# Nanobody variants against a putative bacterial aldolase

The target is a putative bacterial 4-hydroxy-4-methyl-2-oxoglutarate aldolase.

Target sequence: MSGLNWGPDADARLAAIREDLAGVSTASACQLLIHLGWRNAHLLGLRPLQPLGRGVRLVGRARTCQYLMRRGPEGGHDPERRRTSAEIVLIEAIEPGDIFCVDALGVTTAGIIGDILTARLGARGAVAAIINGAVRDAPYIKEIGLPVLAATTHPSHSGRDLVAVDYDQPINMAGAQVLPGDIILADDEGALAMPLDLAEYVAEHGPLKERLEEWIRAKITAGGSIHDYYPPTPEKVAEYEHETDGRSGHARP

Starting nanobody, numbered sequentially along the chain: QVQLVESGGGLVQPGGSLRLSCAASGRNFDLYDINWVRQPPGKGLEWVSGITFNGASKTYADSVEGRFTIIRDNDKKMVYLQMTSLKTEDTAVYYCAKGIAWGGISGLEEEGQGTQVTVSS

Here is the predicted structure of the unmutated complex.
């Protein structure tokens, strides 16, 4: 029935980190998580239907939905059964800042959502939808403008091959364990899922990692050696800190 | 979040030893790399040593390598800096700070008042 264990403290914590976290690429975040021994956070093979744009990152709270392969005619187009199906119940419960995350088992022979459900997600304030499977009506989804990540497109309605069986439970998103209430970070390389504590870690350390790597890239492009700059030697650490002095990042209010 | 308080400073003679302590409170101490930084009289902050969240990697500034040892005990939520063969140039206020142990002071957060170490004859 239920599953989301999310309190007002968690809302405040996410709000406090959202801007900093959105400044961190999924590549940098993944590396920070690997530093902690946290593996398999990347949702494999799921990409935006259209480019988000350089530096554009999506941040939101995961809301999860599980599908299974359909075995029989159960759950067809009966309107009464449709109103209580797991995906509809979850979509109608989406709150601003949520990301709709669906495990459709990687099955691409049916579209999990189309333009109508995407429009409803948008109206509910969803940040994005992420589908481990296919979507339909892609041209209309693009016009609606809600970011949707998926494996591919397929014109068939999901009911041909799949049935939604639960929501707000742990799911497997293409090799990543995603719990309801996890924080999703997504960009054009795809999506990561992590607990809120780790999202705070990434938000805290990621901005420096981005600034330092940008500086390193500039030095390498100008002819600097990887041996000197990646990672920086003590001399190059001093060089970086001298060049960035005056707007130092060593203090936070 | 984690909060850090330094202690253990004092007056010592050159060649002496001292152990600084960094006591942590709050949640998630065991996620964070911890660093020691210091501020010599009239000078800016300089990075001294860092230790990864799990203690697997320890790094030192050239000026202290071989003389200082950083240690952490995650069960007790403590980080220590064992200082030996102290020199007058080690005189400073010492702070512990959370942040990636990358060898610099950028991105580090010092929250306590620090602990004074004075090395003089």
């Amino acid at each position: 029935m239920s599953g989301l264990n999310w309190g007002p403290d968690a809302d405040a914590r996410l709000a406090a980190i959202r801007e900093d976290l959105a400044g961190v690429s999924t590549a940098s975040a993944c590396q920070l998580l690997i530093h902690l021994g946290w593996r398999n956070a990347h949702l494999l093979g799921l990409r935006p239907l259209q480019p988000l744009g350089r530096g554009v990152r999506l941040v939101g709270r995961a809301r999860t939905c599980q599908y299974l392969m359909r075995r029989g005619p159960e759950g067809g187009h009966d309107p009464e059964r449709r109103r209580t199906s797991a995906e509809i119940v979850l979509i109608e419960a989406i709150e601003p800042g949520d990301i709709f995350c669906v495990d459709a088992l990687g099955v691409t022979t049916a579209g999990i959502i189309g333009d109508i459900l995407t429009a409803r997600l948008g109206a509910r304030g969803a940040v994005a939808a992420i589908i481990n499977g296919a979507v339909r009506d892609a041209p209309y989804i693009k016009e609606i403008g809600l970011p949707v990540l998926a494996a591919t497109t397929h014109p068939s309605h999901s009911g041909r091959d799949l049935v939604a069986v639960d929501y707000d439970q742990p799911i497997n998103m293409a090799g990543a364990q995603v719990l309801p209430g996890d924080i999703i970070l997504a960009d054009d390389e795809g999506a990561l899922a992590m607990p809120l504590d780790l999202a705070e870690y990434v938000a805290e350390h990621g901005p420096l990692k981005e600034r330092l790597e940008e500086w390193i890239r500039a030095k390498i492009t100008a002819g600097g050696s990887i041996h000197d700059y990646y990672p920086p030697t003590p001399e190059k650490v001093a060089e970086y800190e001298h060049e960035t002095d005056g707007r130092s990042g060593h203090a936070r209010p | 979040q984690v909060q850090l308080v330094e202690s253990g400073g004092g007056l010592v003679q050159p060649g002496g030893s001292l152990r600084l302590s960094c006591a942590a409170s709050g949640r998630n101490f065991d996620l964070y790399d911890i660093n020691w930084v210091r501020q010599p009289p009239g000078k800016g902050l300089e990075w001294v040593s860092g230790i990864t969240f799990n203690g697997a990697s320890k790094t030192y500034a050239d000026s202290v390598e071989g003389r200082f040892t950083i240690i952490r005990d995650n069960d007790k939520k403590m980080v220590y800096l064992q200082m030996t063969s102290l020199k007058t140039e080690d005189t400073a206020v010492y702070y512990c700070a959370k942040g990636i142990a990358w060898g610099g002071i950028s991105g580090l957060e010092e929250e306590g008042q620090g602990t004074q170490v004075t090395v003089s004859s």

All structures and outcomes here are computed predictions, not laboratory measurements.

## Candidate 1

With binder Ile100 to His and Glu109 to Thr, predicted engagement with the target fades sharply. In the parent sequence, Ile100 packs against target His205, and Glu109 lies near the like-charged target Glu204. The variant cannot be placed reliably, so contacts cannot show which edit is responsible. Neither is kept.

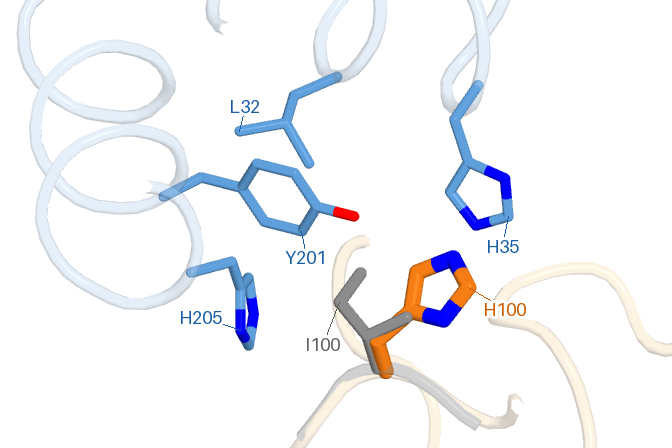
Ile100 to His overlaid on the parent's pose, with the old side chain gray, the new one orange, and target Leu32, His35, Tyr201 and His205 blue. Dashes in these pictures mark polar contacts in a single prediction; the text counts only contacts that most of the models share.

## Candidate 2

Ile100 to His with Leu108 to Thr is expected to weaken binding. Leu108 only grazes target His250 in the parent, and the variant's pose is again uncertain. The shared histidine suggests that position 100 prefers a nonpolar side chain, though that edit is never tested alone. Both edits are dropped.

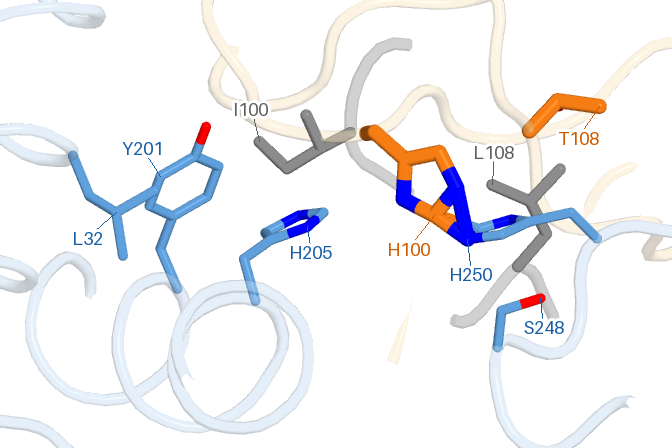
Ile100 to His and Leu108 to Thr, with target Leu32, Tyr201, His205, Ser248 and His250.

## Candidate 3

Gly103 to Val versus the parent sequence: about equivalent in predicted binding. Glycine brushes target Val237, while valine finds no consistent partner. The pose shifts, with binder Trp102 leaving target Val237, Tyr240 and Glu241, and binder Leu31 reaching target Asp197. Glycine stays.

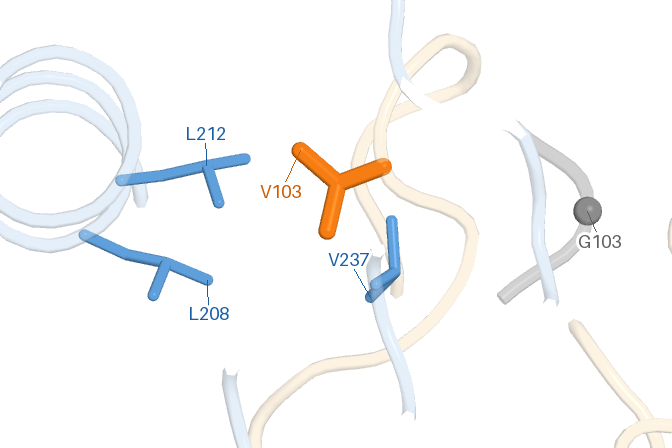
Gly103 to Val in the new pose, with target Leu208, Leu212 and Val237.

## Candidate 4

Gly107 to Tyr gives a computed gain in affinity. Glycine hardly reaches target Leu208 and His250, whereas tyrosine rests on the target's helical Leu208 and Leu212, plausibly covering nonpolar surface. The pose shifts too: binder Leu108 gains a backbone hydrogen bond with target His250, while Trp102 loses the same contacts as in candidate 3. This becomes the parent sequence.

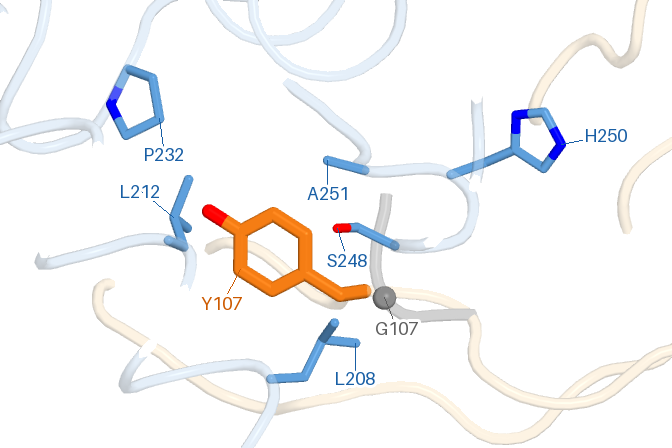
Gly107 to Tyr in the new pose, with target residues including Leu208, Leu212 and His250.

## Candidate 5

The binder with Phe53 to His and Ser106 to Val is predicted to bind more avidly than the parent sequence. Histidine keeps phenylalanine's packing against target Leu36. Valine gives up serine's backbone hydrogen bond with target Arg252 and only skims that strand. These contacts do not explain the gain, and neither edit is isolated. Both carry forward.

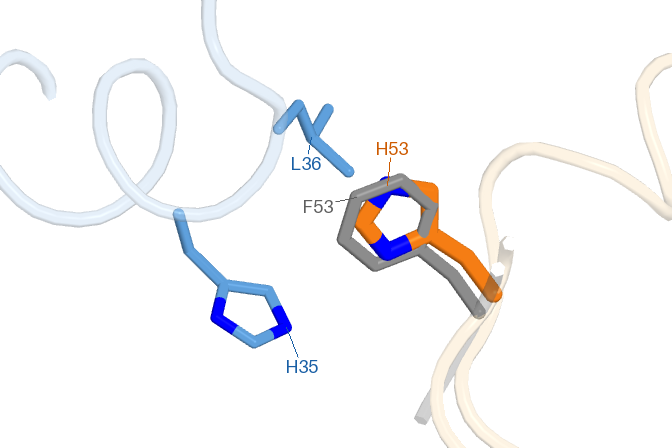
Phe53 to His, with target His35 and Leu36.

## Candidate 6

With Asn28 to Val and Val106 to Asp, modelled engagement falls steeply. Val28 still touches target Asp197 but lacks the amide that hydrogen-bonded to it. Asp106 gains a salt bridge and a backbone hydrogen bond with target Arg252. The lost bond at 28, or the cost of partly burying a charge at 106, may outweigh those gains. Neither edit is kept.

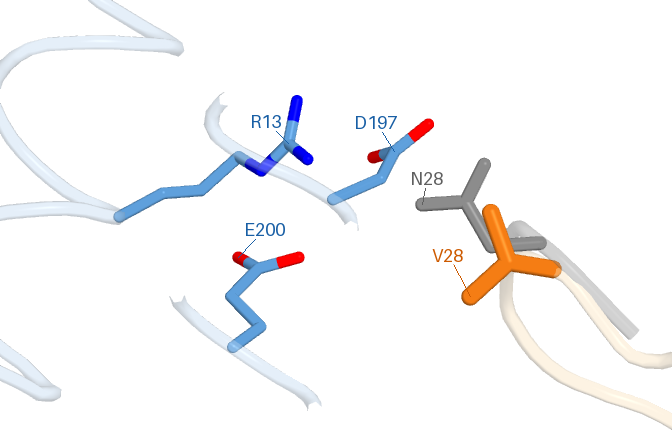
Asn28 to Val, with target Arg13, Asp197 and Glu200.

## Candidate 7

Leu31 to Tyr is expected to weaken binding. Leucine sits against target Asp197, Leu198 and Tyr201; tyrosine keeps all three and adds target Leu36. Despite that reach, the larger, more polar ring may fit this helix face less comfortably. Leucine stays.

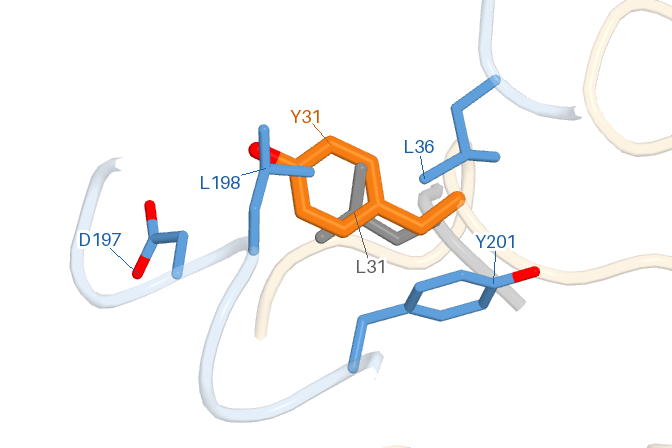
Leu31 to Tyr, with target Leu36, Asp197, Leu198 and Tyr201.

## Candidate 8

Gly103 to Ala with Leu108 to Asn versus the parent sequence: roughly equal predicted affinity. Alanine firms up a faint contact with target Pro231. Asparagine trades leucine's light contacts around target His250 for a hydrogen bond to the backbone of target Glu204, perhaps only replacing a bond to water. The parent is unchanged.

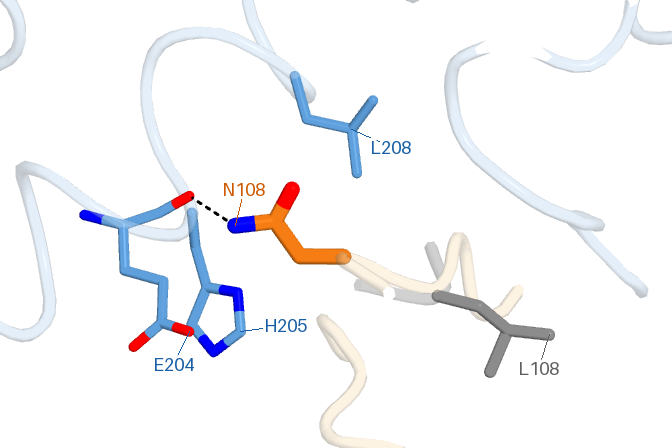
Leu108 to Asn in the new pose, with target Glu204, His205 and Leu208.

## Candidate 9

Trp102 to Pro, Tyr107 to Trp and Leu108 to Tyr together leave computed affinity about level. In a shifted pose, Pro102 retains contact with target Lys209, and Tyr108 lies against target Gly249 and His250. Position 107 exchanges target Ala251 for Leu212, Tyr240, Ser248 and Gly249. Gains and losses may cancel, and none of the edits is kept.

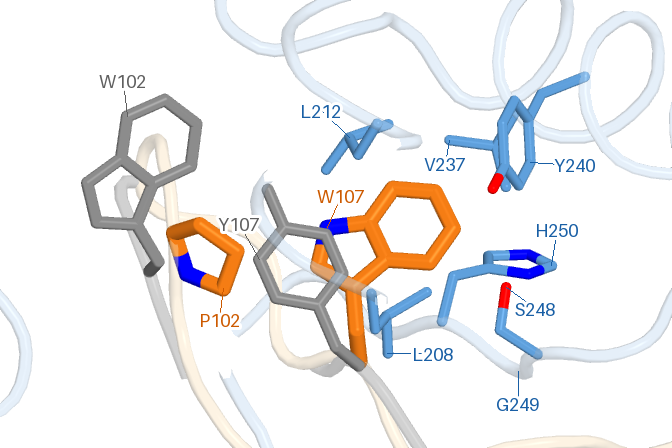
Tyr107 to Trp and Trp102 to Pro, with target residues including Leu212, Tyr240, Ser248 and Gly249.

## Candidate 10

The binder with Arg27 to Trp, Leu31 to Tyr and Ala101 to Tyr is predicted to bind far less avidly than the parent sequence. No dependable pose emerges. Tryptophan cannot supply Arg27's salt bridge to target Glu200, and Tyr31 is already unfavorable alone, so both may contribute. Ala101 has no stable partner, and the effect of enlarging it is unknown. All three are dropped.

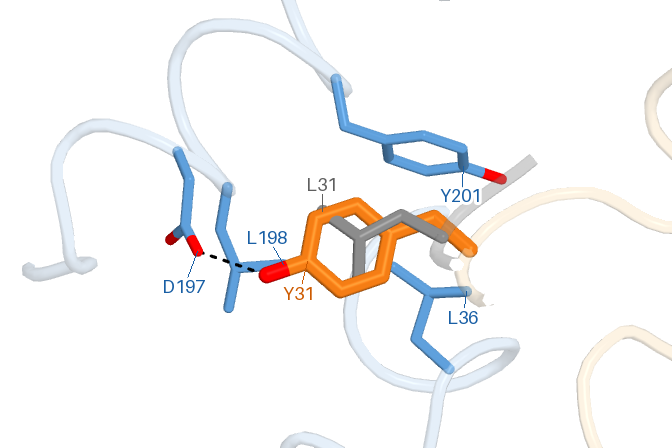
Leu31 to Tyr, with target Leu36, Asp197, Leu198 and Tyr201.

## Candidate 11

With Tyr32 to Met, predicted engagement fades. Methionine still packs against target Tyr201, Glu204 and His205 but loses tyrosine's hydrogen bond to Glu204. Binder Asn28 also loses its bond to target Asp197, suggesting that packing alone is not enough on this acidic stretch. Tyrosine stays.

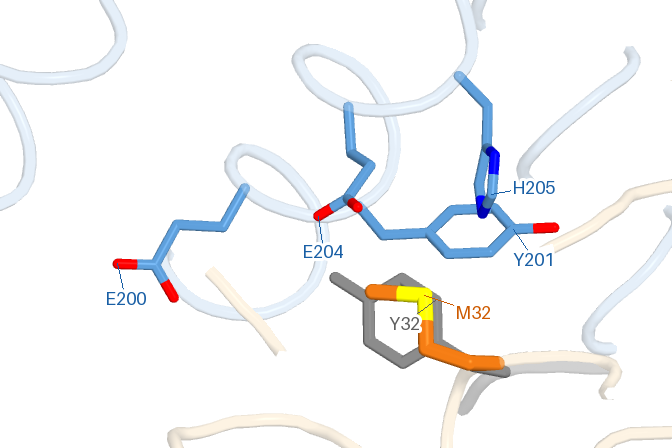
Tyr32 to Met, with target Glu200, Tyr201, Glu204 and His205.

## Candidate 12

Leu108 to Phe is expected to leave binding essentially unchanged. The ring settles against target His250, which leucine only brushes, but the closer contact apparently adds little. Leucine is retained.

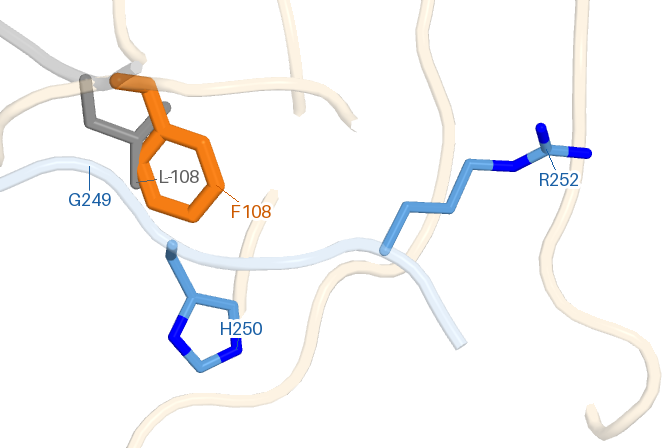
Leu108 to Phe, with target Gly249, His250 and Arg252.

## Candidate 13

His53 to Tyr versus the parent sequence: comparable modelled binding. Tyrosine keeps the packing against target Leu36, hydrogen-bonds to its backbone and reaches target His35. The contacts do not show why this brings no benefit. Histidine stays.

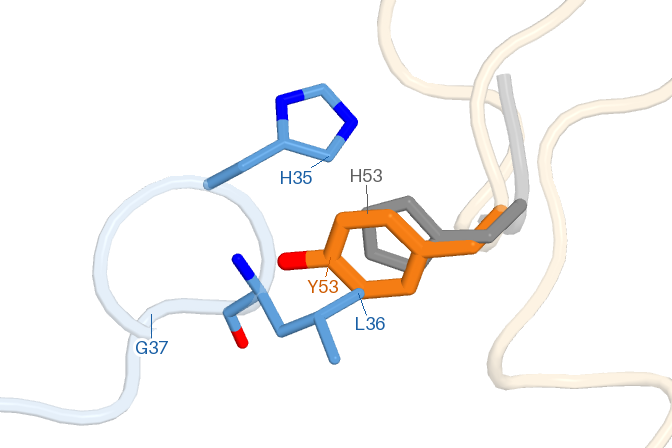
His53 to Tyr, with target His35, Leu36 and Gly37.

## Candidate 14

Ala101 to Pro, Ile105 to Leu and Tyr107 to Leu give a large computed gain in affinity. Proline meets target His35, where alanine had no steady contact. Position 105 keeps target Ala251 and exchanges Val237 for Pro231, Pro232, Arg252 and Pro253. Leu107 adds target Leu208, Lys209 and Leu212 to tyrosine's contact with Ala251.

Nearby, binder Ile100 gains packing against target Leu32 and His205, and binder Trp102 hydrogen-bonds to target Glu213. Proline may stiffen the loop while the leucines fit the nonpolar surface more closely, but no single edit can be credited. This becomes the parent sequence.

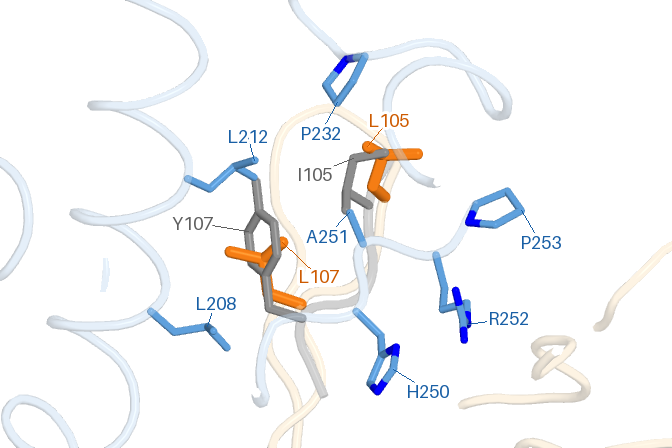
Ile105 to Leu and Tyr107 to Leu, with target residues including Leu208, Leu212, Pro232, Ala251 and Pro253.

## Candidate 15

The binder with Gly99 to Ser is predicted to bind less avidly than the parent sequence. A glancing contact with target His205 becomes a hydrogen bond from the binder backbone. However, binder Leu31, Ile100 and Trp102 lose target Asp197, Leu32 and Pro232, respectively. Other contacts form, but the added side chain may disturb the loop's fit. Glycine stays.

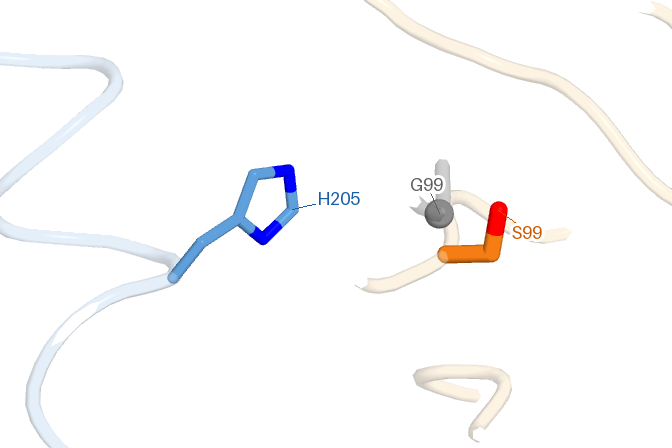
Gly99 to Ser, with target His205.

## Candidate 16

With Gly104 to Trp and Glu109 to Asp, predicted engagement drops sharply. Glycine skims target Arg252 and Pro253, whereas tryptophan lies against target Leu212, Pro231 and Pro232 in a shifted pose. The shorter Asp109 loses glutamate's packing against target Glu204 and His205 and its hydrogen bond to His205. Binder Trp102 loses its bond to target Glu213. Crowding, lost reach or both could be responsible, and neither edit is kept.

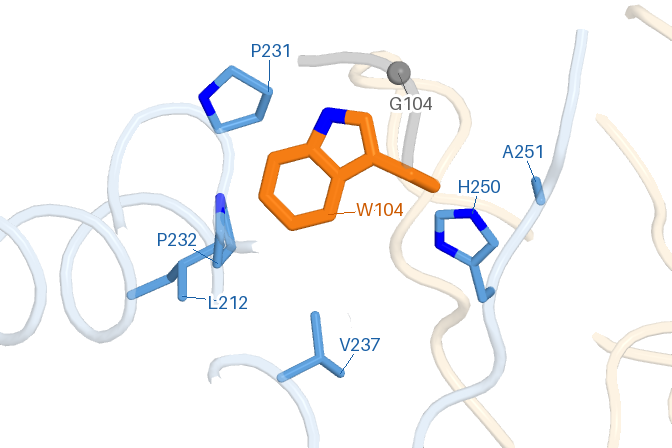
Gly104 to Trp in the new pose, with target residues including Leu212, Pro231 and Pro232.

## Final design

Candidate 14 ranks best, with predicted binding far stronger than the start's. It differs by Phe53 to His, Ala101 to Pro, Ile105 to Leu, Ser106 to Val and Gly107 to Leu.

Final sequence: QVQLVESGGGLVQPGGSLRLSCAASGRNFDLYDINWVRQPPGKGLEWVSGITHNGASKTYADSVEGRFTIIRDNDKKMVYLQMTSLKTEDTAVYYCAKGIPWGGLVLLEEEGQGTQVTVSS

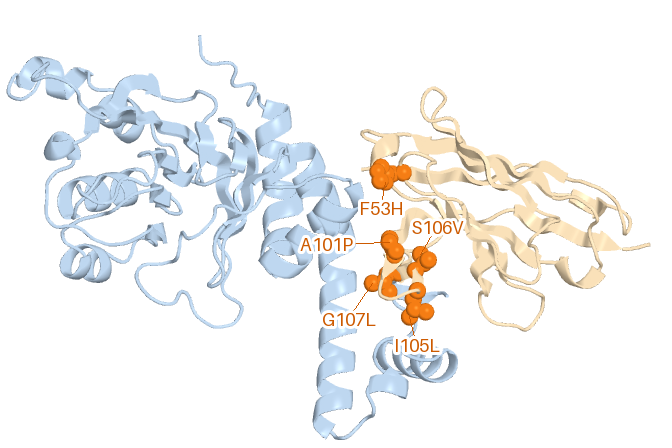
The final complex, with the target pale blue, the binder pale orange and side chains that differ from the start as orange spheres.

## What the target wants

Along the target's acidic helix, the predictions favor positive charges and hydrogen-bond donors: binder Arg27 for target Glu200, binder Asn28 for target Asp197, and binder Tyr32 and Lys98 for target Glu204. Beside them, leucine suits binder position 31 better than tyrosine.

In the binder's long loop, they favor mostly nonpolar packing. Ile100 and Pro101 meet target Leu32, His35 and His205, while Trp102, Leu105 and Leu107 cover the surface around target Leu208, Leu212 and Pro232. The backbones of binder Val106 and Leu108 pair with the target's terminal strand. Binder positions 53, 103 and 108 tolerate some variation.

The predictions argue against Tyr31, Met32 and Ser99 in the binder. They also disfavor combinations that put histidine at 100, remove Arg27 or Asn28, or enlarge Gly104 while shortening Glu109. Extra contacts alone do not ensure stronger predicted binding.